Side-chain substitutions in a minibinder against a Roseivirga protein

The target was a Fibrobacter succinogenes major paralogous domain-containing protein from Roseivirga, with the sequence: MKIRQILFALAFITPLMTLPIKGFFNSPEEFVMLSPEVNNNWTAGDDWVDWRNGMTYSTQEFEGVVWMTANFMGNSKQMSYKEAEIAAPEGWRIPTIEEWNKLLEKTGFSSDPNRVIPDDYYLFKFESEGYHDPLMGKIGVNQVGFFWTKSSDNEIGNYISIPNRELSYKHGKISSIAKMAVRYVKD

The starting design was a 94-residue minibinder: EDEDLKNMTREELKEVEKDVDVEKFKKYLKQGESGHLEDMLKIIRKVIKENPDMEPEDIVNDAYDEAEEEGVPVPLTKRQLLKIVLGLKEIEKE

Predicted complex (target, then binder):
């Protein structure tokens, strides 16, 4: 018995047959794509949709804070600190250093070189995208992940760096106009 | 890329010495010393200190080899490392 699947497929076919039809912009499928209501009934652990561009993020709750488990993918994957602050979806923000420290401890980052990599590590895709330095150009591509952390200086941004294939990390400071990744959190 | 490093060593030295904004380079290196460049800069400074007359290209190669041997991440290309070495030597002239 597959009648529900057939009717659902026919609903998709109808918008395709009549594109672009203004009435179908109000259909449930189109409403999901371009409206804040796409996240109605969302709870931590569900995928979250950035209604501004349709990008979808896996999420994970940890100690009262919801994390995007992958880097933000807006108009640019790498942004200056200020661009990253402005690009945050409503209700999301750049994580603090303390929040990053707690996450990294939970996901197995320690000084023990013989530790077993915990499963939680693989949930949080610590991507090694490098960053774009205004003086030196692209640094660390496929070698080091760089992630903005909450910063208050107009010229200096704080970040976490995570070398690829190592369960170690460093805090650092860099020019706030460097372009690097961010992943947001939600209270 | 090998040819770029060798030819760039001679011409890169001239351009870095002419075009190095020493205050910008000091700021960049200071920021990196407390972060992603910390271990690599220690190695570079050690090689320079132990080999004050070594050519910049050889400093880069020795520092890279030492980093690899010690398991230190090198998030920089040899050309970028060369730029750092040249900048450090320019700073030391002041």

All structures and effects on binding described here were computed, and are best read as plausible estimates rather than measurements.

The site consisted of target strands and their neighbouring loops. It offered aromatic side chains (Tyr131, Phe146, Tyr159), other nonpolar groups (Leu135, Met136, Ile139, Ile156, Ile174) and scattered charges (Asp133, Glu166, Lys170). The starting binder met it with Tyr28 and Gln31 from its second helix, His36 from the following loop, and Glu38 and Asp39 from its third helix, both paired with target Lys170. A loop running from binder Pro73 to Leu76 and part of the fifth helix completed the interface. Each design was compared with the baseline, the best design up to that point.

The first design had glutamate in place of Gln31, which lay against target Lys173 and Ile174 and hydrogen-bonded to the backbone of Ser175. The substitution was predicted to be inconsequential and was not kept. Glu31 lost those contacts and only grazed target Ile156, suggesting that the glutamine had contributed little on balance.

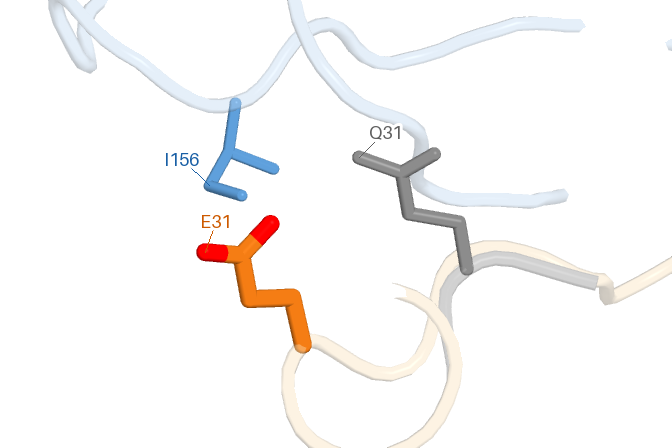
Glutamate (orange) in place of binder Gln31 (gray) beside target Ile156 (blue), with the earlier binder overlaid on the new pose. Only one of the repeated predictions is pictured each time, with dashes for its possible hydrogen bonds; the discussion ignores those that don't recur across predictions.

The next design had isoleucine in place of Tyr28, whose ring rested on target Asp133, Leu135 and Met136. Predicted binding moved downward, and the tyrosine stayed. The variant could not be placed reliably on the target, so no new contacts could be assigned. A shorter, branched side chain may have been unable to cover the loop as the flat ring did.

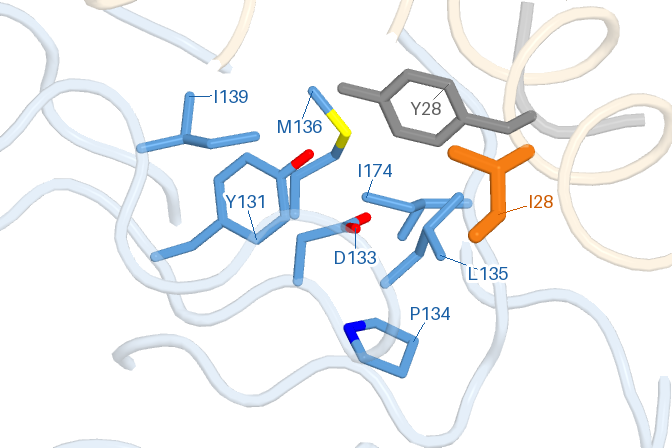
Isoleucine in place of binder Tyr28, with target residues including Asp133, Leu135 and Met136.

Valine was then put in place of Gly32, a second-helix residue without any consistent target contact. The modelled interaction benefited, and this design became the baseline. Val32 only brushed target Ile174, but binder Tyr28 gained a hydrogen bond to target Asp133 and binder Pro75 met target Ile139, while binder Gln80 lost its packing against target Met136. So light a direct contact hardly explained the gain, which may have come from a small shift in how the helix sat.

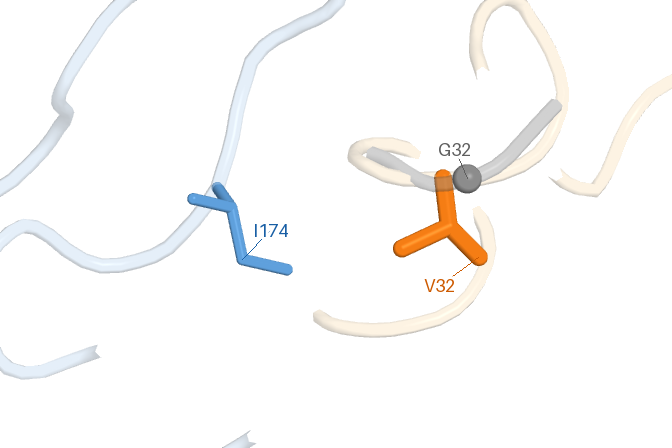
Valine in place of binder Gly32, near target Ile174.

Another design had valine in place of Leu76, a loop residue that leaned on target Ile139. The computed association seemed to deteriorate, and leucine was retained. Val76 still reached Ile139 and binder Gln80 regained its packing, but the new contacts of Tyr28 and Pro75 disappeared, as did the packing of binder His36 on target Tyr159. The shorter side chain perhaps kept its contact at the expense of the fit elsewhere.

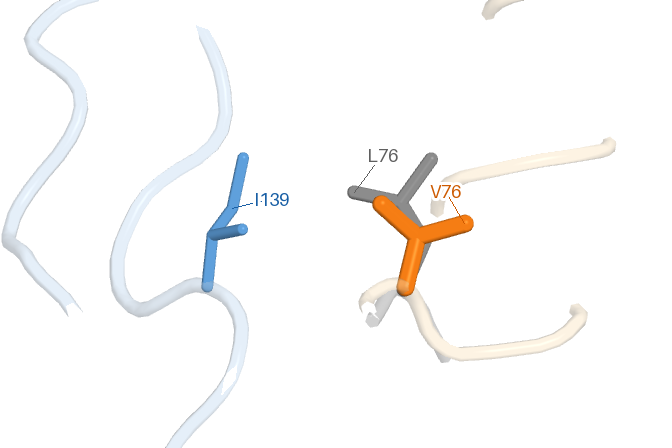
Valine in place of binder Leu76, beside target Ile139.

Lysine came next, in place of His36. The histidine sat among target Tyr131, Phe146 and Tyr159, hydrogen-bonding to both tyrosines through its side chain and to Tyr159 through its backbone. The substitution was predicted to be severely detrimental and was dropped. No dependable bound arrangement emerged. A positive charge was probably costly to bury among these rings, particularly with target Lys170 nearby.

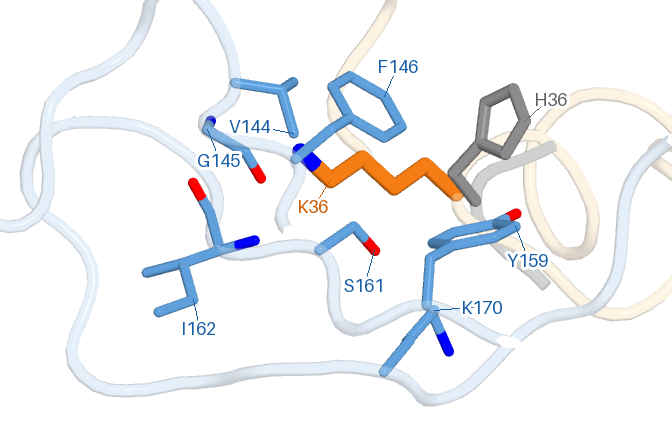
Lysine in place of binder His36, overlaid on the earlier pose, with target residues including Phe146, Tyr159 and Lys170.

In the same loop, lysine was put in place of Ser34, which made only glancing contact with target His171. Predicted binding moved in neither direction, and the baseline stood. Lys34 touched His171 just as lightly, so the side chain probably faced solvent, where length and charge mattered little.

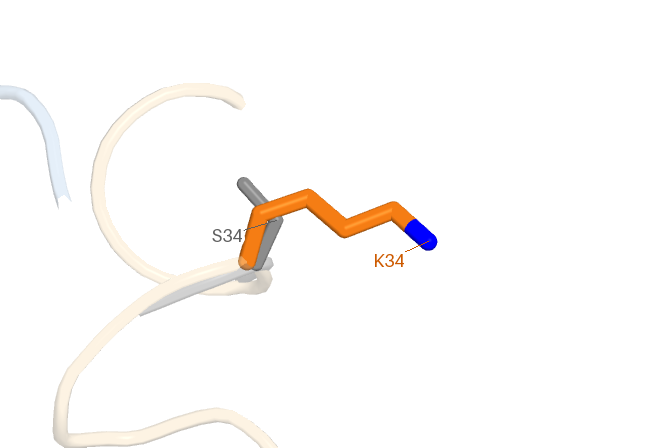
Lysine in place of binder Ser34, with no target residue near enough to be drawn.

The following design had leucine in place of Tyr28, which by then hydrogen-bonded to target Asp133 and lay against Asp133, Leu135, Met136 and Ile174. The modelled interaction suffered greatly, and the substitution was discarded. The position of the variant on the target was uncertain. Leucine is well suited to helices, so the loss it shared with isoleucine more likely reflected the missing ring than a disturbed helix.

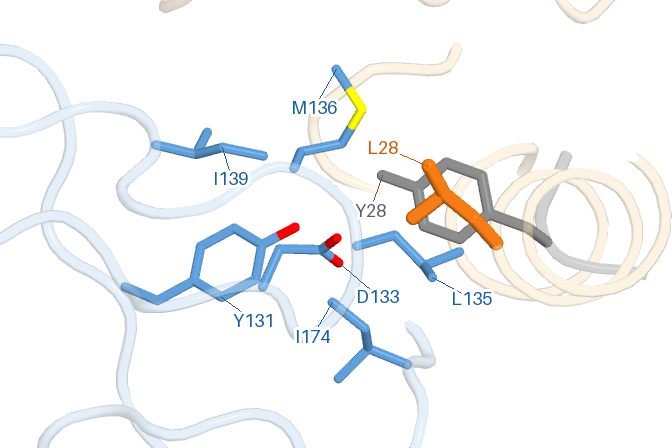
Leucine in place of binder Tyr28, with target residues including Asp133, Leu135, Met136 and Ile174.

Valine was then tried in place of His36, the residue hydrogen-bonded within the target's aromatic cluster. The computed association seemed to hold, and histidine remained in the baseline. Val36 kept only the packing against target Phe146. The histidine's hydrogen bonds therefore appeared dispensable, perhaps because they barely repaid the cost of removing a polar ring from water.

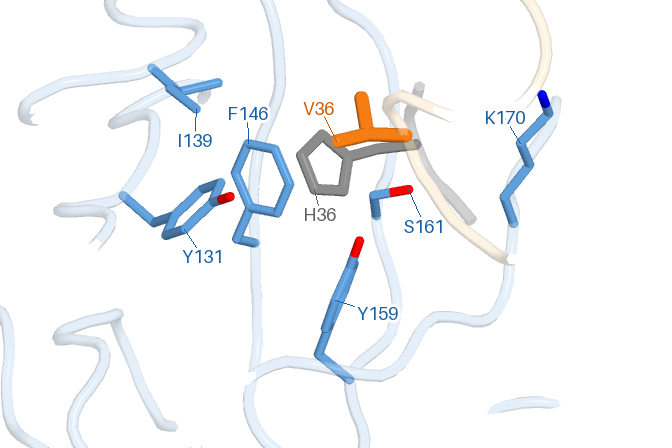
Valine in place of binder His36, with target residues including Tyr131, Phe146 and Tyr159.

A further design had phenylalanine in place of Tyr28, removing the hydroxyl from the residue that covered the target loop and bonded to Asp133. The change was predicted to be of little consequence and was not carried forward. Phe28 still lay on target Asp133, Leu135 and Met136, though without the hydrogen bond or the Ile174 contact, and binder His36 lost a hydrogen bond to target Tyr159. Set beside the isoleucine and leucine variants, this suggested that the ring mattered and the hydroxyl was optional.

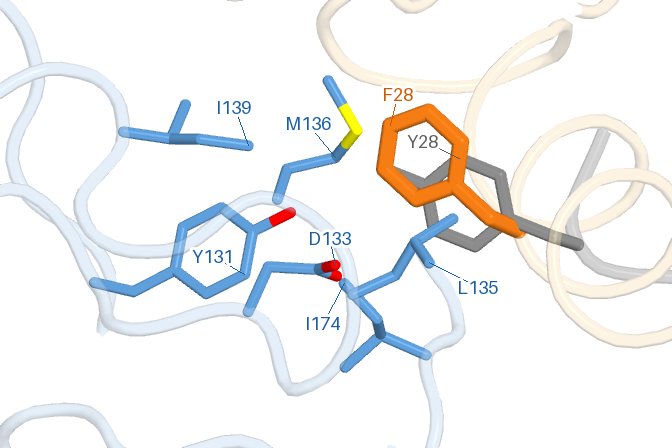
Phenylalanine in place of binder Tyr28, with target residues including Asp133, Leu135 and Met136.

Phenylalanine was also put in place of Val74, a loop residue that hydrogen-bonded to target Gln143 through its backbone. Predicted binding stayed level, leaving the baseline unchanged. Phe74 made the same backbone bond, and its ring apparently found nothing on the target to rest against.

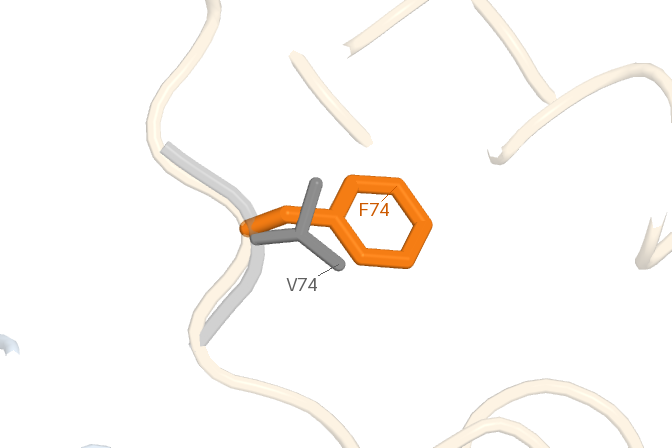
Phenylalanine in place of binder Val74, with no target residue close enough to appear.

Leucine in place of Val74 altered the same backbone partner of target Gln143. The modelled interaction was essentially unaffected, and valine stayed. Leu74 merely skimmed Gln143, which implied that neither the side chain nor the backbone bond at this position carried much weight.

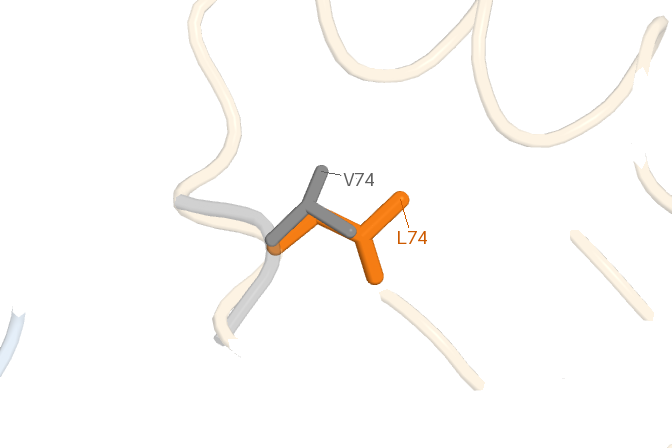
Leucine in place of binder Val74, with no target residue within drawing range.

The next design had phenylalanine in place of His36, which touched target Tyr131, Phe146 and Tyr159 and bonded to the tyrosines. The computed association seemed to improve, and Phe36 joined Val32 in the baseline. The new ring lay against the same aromatic residues and reached target Ile139, while the backbone bond to Tyr159 survived. Binder Pro75 shifted its packing from target Ile139 to Val144. A largely nonpolar pocket would account for the whole series, disfavouring charged lysine, tolerating small valine and being filled more fully by phenylalanine.

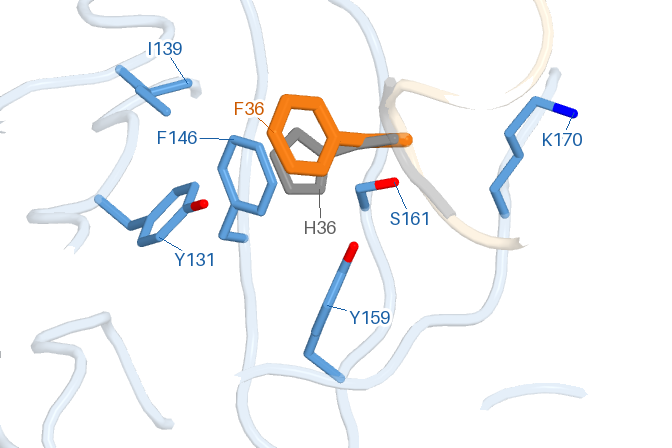
Phenylalanine in place of binder His36, with target residues including Tyr131, Ile139, Phe146 and Tyr159.

Tyrosine was then put in place of Pro75, a loop residue that touched target Val144 and shared a backbone-to-backbone hydrogen bond with Gly140. The predicted effect was negligible, and proline was retained. Tyr75 lay against target Gln143 and Val144 but lost the Gly140 bond. Binder Pro73 and Val74 also gave up contacts, and the salt bridge from binder Glu38 to target Lys170 opened. The added packing may simply have offset these losses.

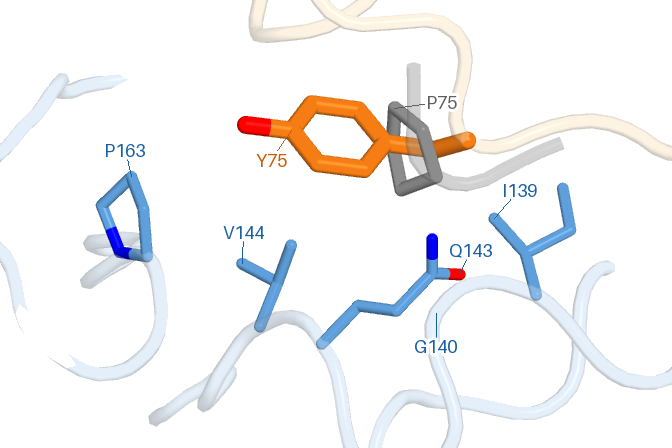
Tyrosine in place of binder Pro75, with target residues including Gly140, Gln143 and Val144.

Back on the second helix, leucine was put in place of Gln31, which in this baseline touched target Ile156 and Ile174 and bonded to the backbone of Ser175. Predicted binding moved upward, and Leu31 was carried forward with Val32 and Phe36. The leucine gave up the hydrogen bond and nestled against target Ile156, Lys173 and Ile174. The isoleucines and the hydrocarbon stem of the lysine presumably suited a nonpolar partner better than either glutamine or glutamate.

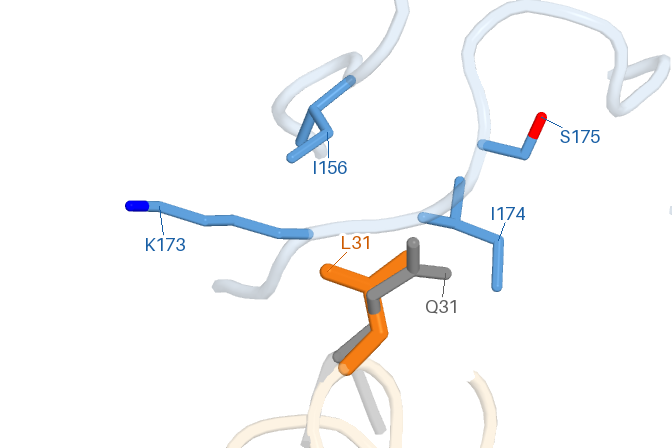
Leucine in place of binder Gln31, with target Ile156, Lys173, Ile174 and Ser175.

On this new baseline, tyrosine was again put in place of Pro75, which still engaged target Gly140 and Val144. The modelled interaction was little affected, and the substitution was left out. Tyr75 once more traded the Gly140 bond for contact with target Gln143. Binder Phe36 and Val74 lost their backbone hydrogen bonds, while Phe36 gained packing on target Tyr159 and binder Gln80 on target Met136. Gains and losses seemed to cancel in this setting too.

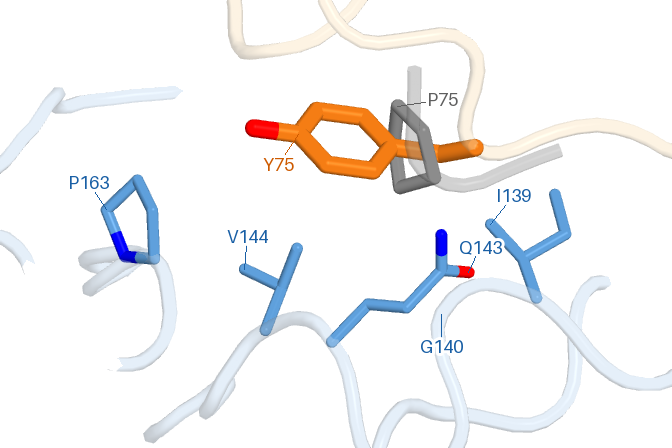
Tyrosine in place of Pro75 in the Leu31 binder, with target residues including Gly140, Gln143 and Val144.

Another design had glutamate in place of Gly35, a loop residue in light contact with target Tyr159, Lys170, His171 and Gly172. The computed association seemed to deteriorate sharply, and glycine was kept. The variant had no trustworthy placement on the target. There was probably no room for a glutamate so close to the strands, even with Lys170 as a possible partner, although the loop may also have needed a backbone shape that glycine adopts most easily.

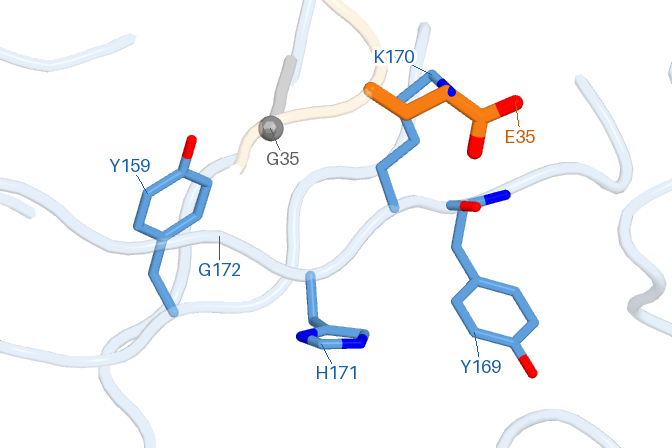
Glutamate in place of binder Gly35, overlaid on the earlier pose, with target residues including Tyr159, Lys170, His171 and Gly172.

Arginine was put in place of Pro73, a loop residue resting against target Pro163. The modelled interaction benefited, and the design became the baseline. Arg73 hydrogen-bonded to the backbones of target Gln143 and Asn164 and to the Asn164 side chain, and formed a salt bridge with Glu166. Binder Val74 lost its backbone bond to target Gln143, while binder Phe36 gained packing on target Tyr159. The long, positively charged side chain likely helped by reaching polar groups that proline could not engage.

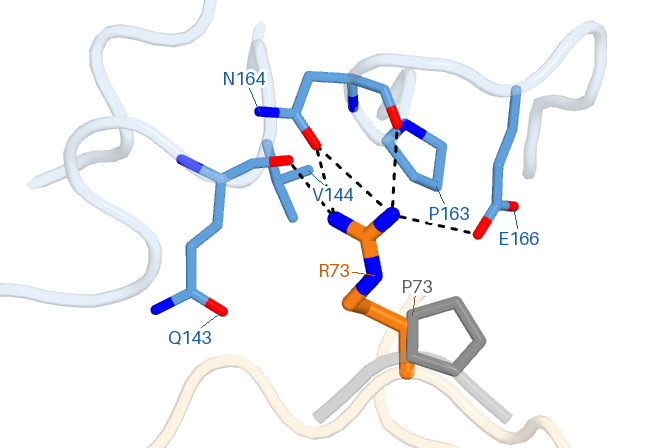
Arginine in place of binder Pro73, with target residues including Gln143, Pro163, Asn164 and Glu166.

The best design overall thus carried Leu31, Val32, Phe36 and Arg73: EDEDLKNMTREELKEVEKDVDVEKFKKYLKLVESGFLEDMLKIIRKVIKENPDMEPEDIVNDAYDEAEEEGVRVPLTKRQLLKIVLGLKEIEKE

It was predicted to bind far better than the starting design, and its interface was modelled with confidence. Among the unchanged binder residues, Phe25, Tyr28, Gln80 and Lys83 gathered around target Met136, Glu38 and Asp39 paired with target Lys170, and Pro75 kept its backbone bond to target Gly140.

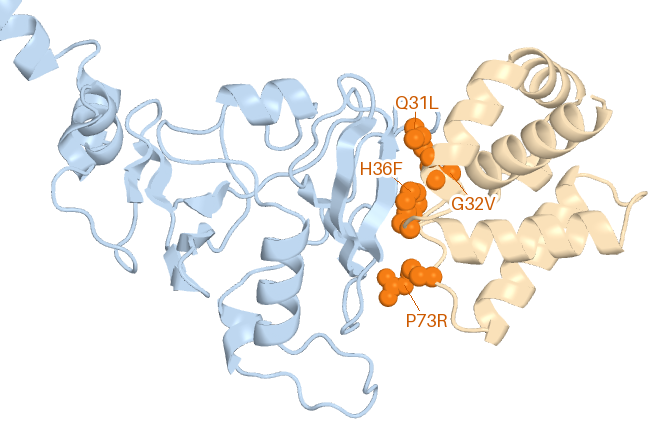
The whole final complex, with the target in pale blue, the binder in pale orange and the side chains that differ from the start as orange spheres.

Taken together, the predictions favoured a binder with nonpolar packing supported by complementary charges. They favoured an aromatic ring at position 28 over target Leu135 and Met136, phenylalanine at 36 in the aromatic pocket, leucine at 31 against target Ile156 and Ile174, and valine over glycine at 32. Arginine at 73 suited the polar patch around target Asn164 and Glu166. The acidic residues at 38 and 39 matched target Lys170, although they were never varied. Positions 34, 74 and 75 accepted the substitutions tried without predicted gain. The changes to avoid, on this computed evidence, were isoleucine or leucine at 28, lysine in the pocket at 36, glutamate in place of Gly35, and the shortening of Leu76 to valine.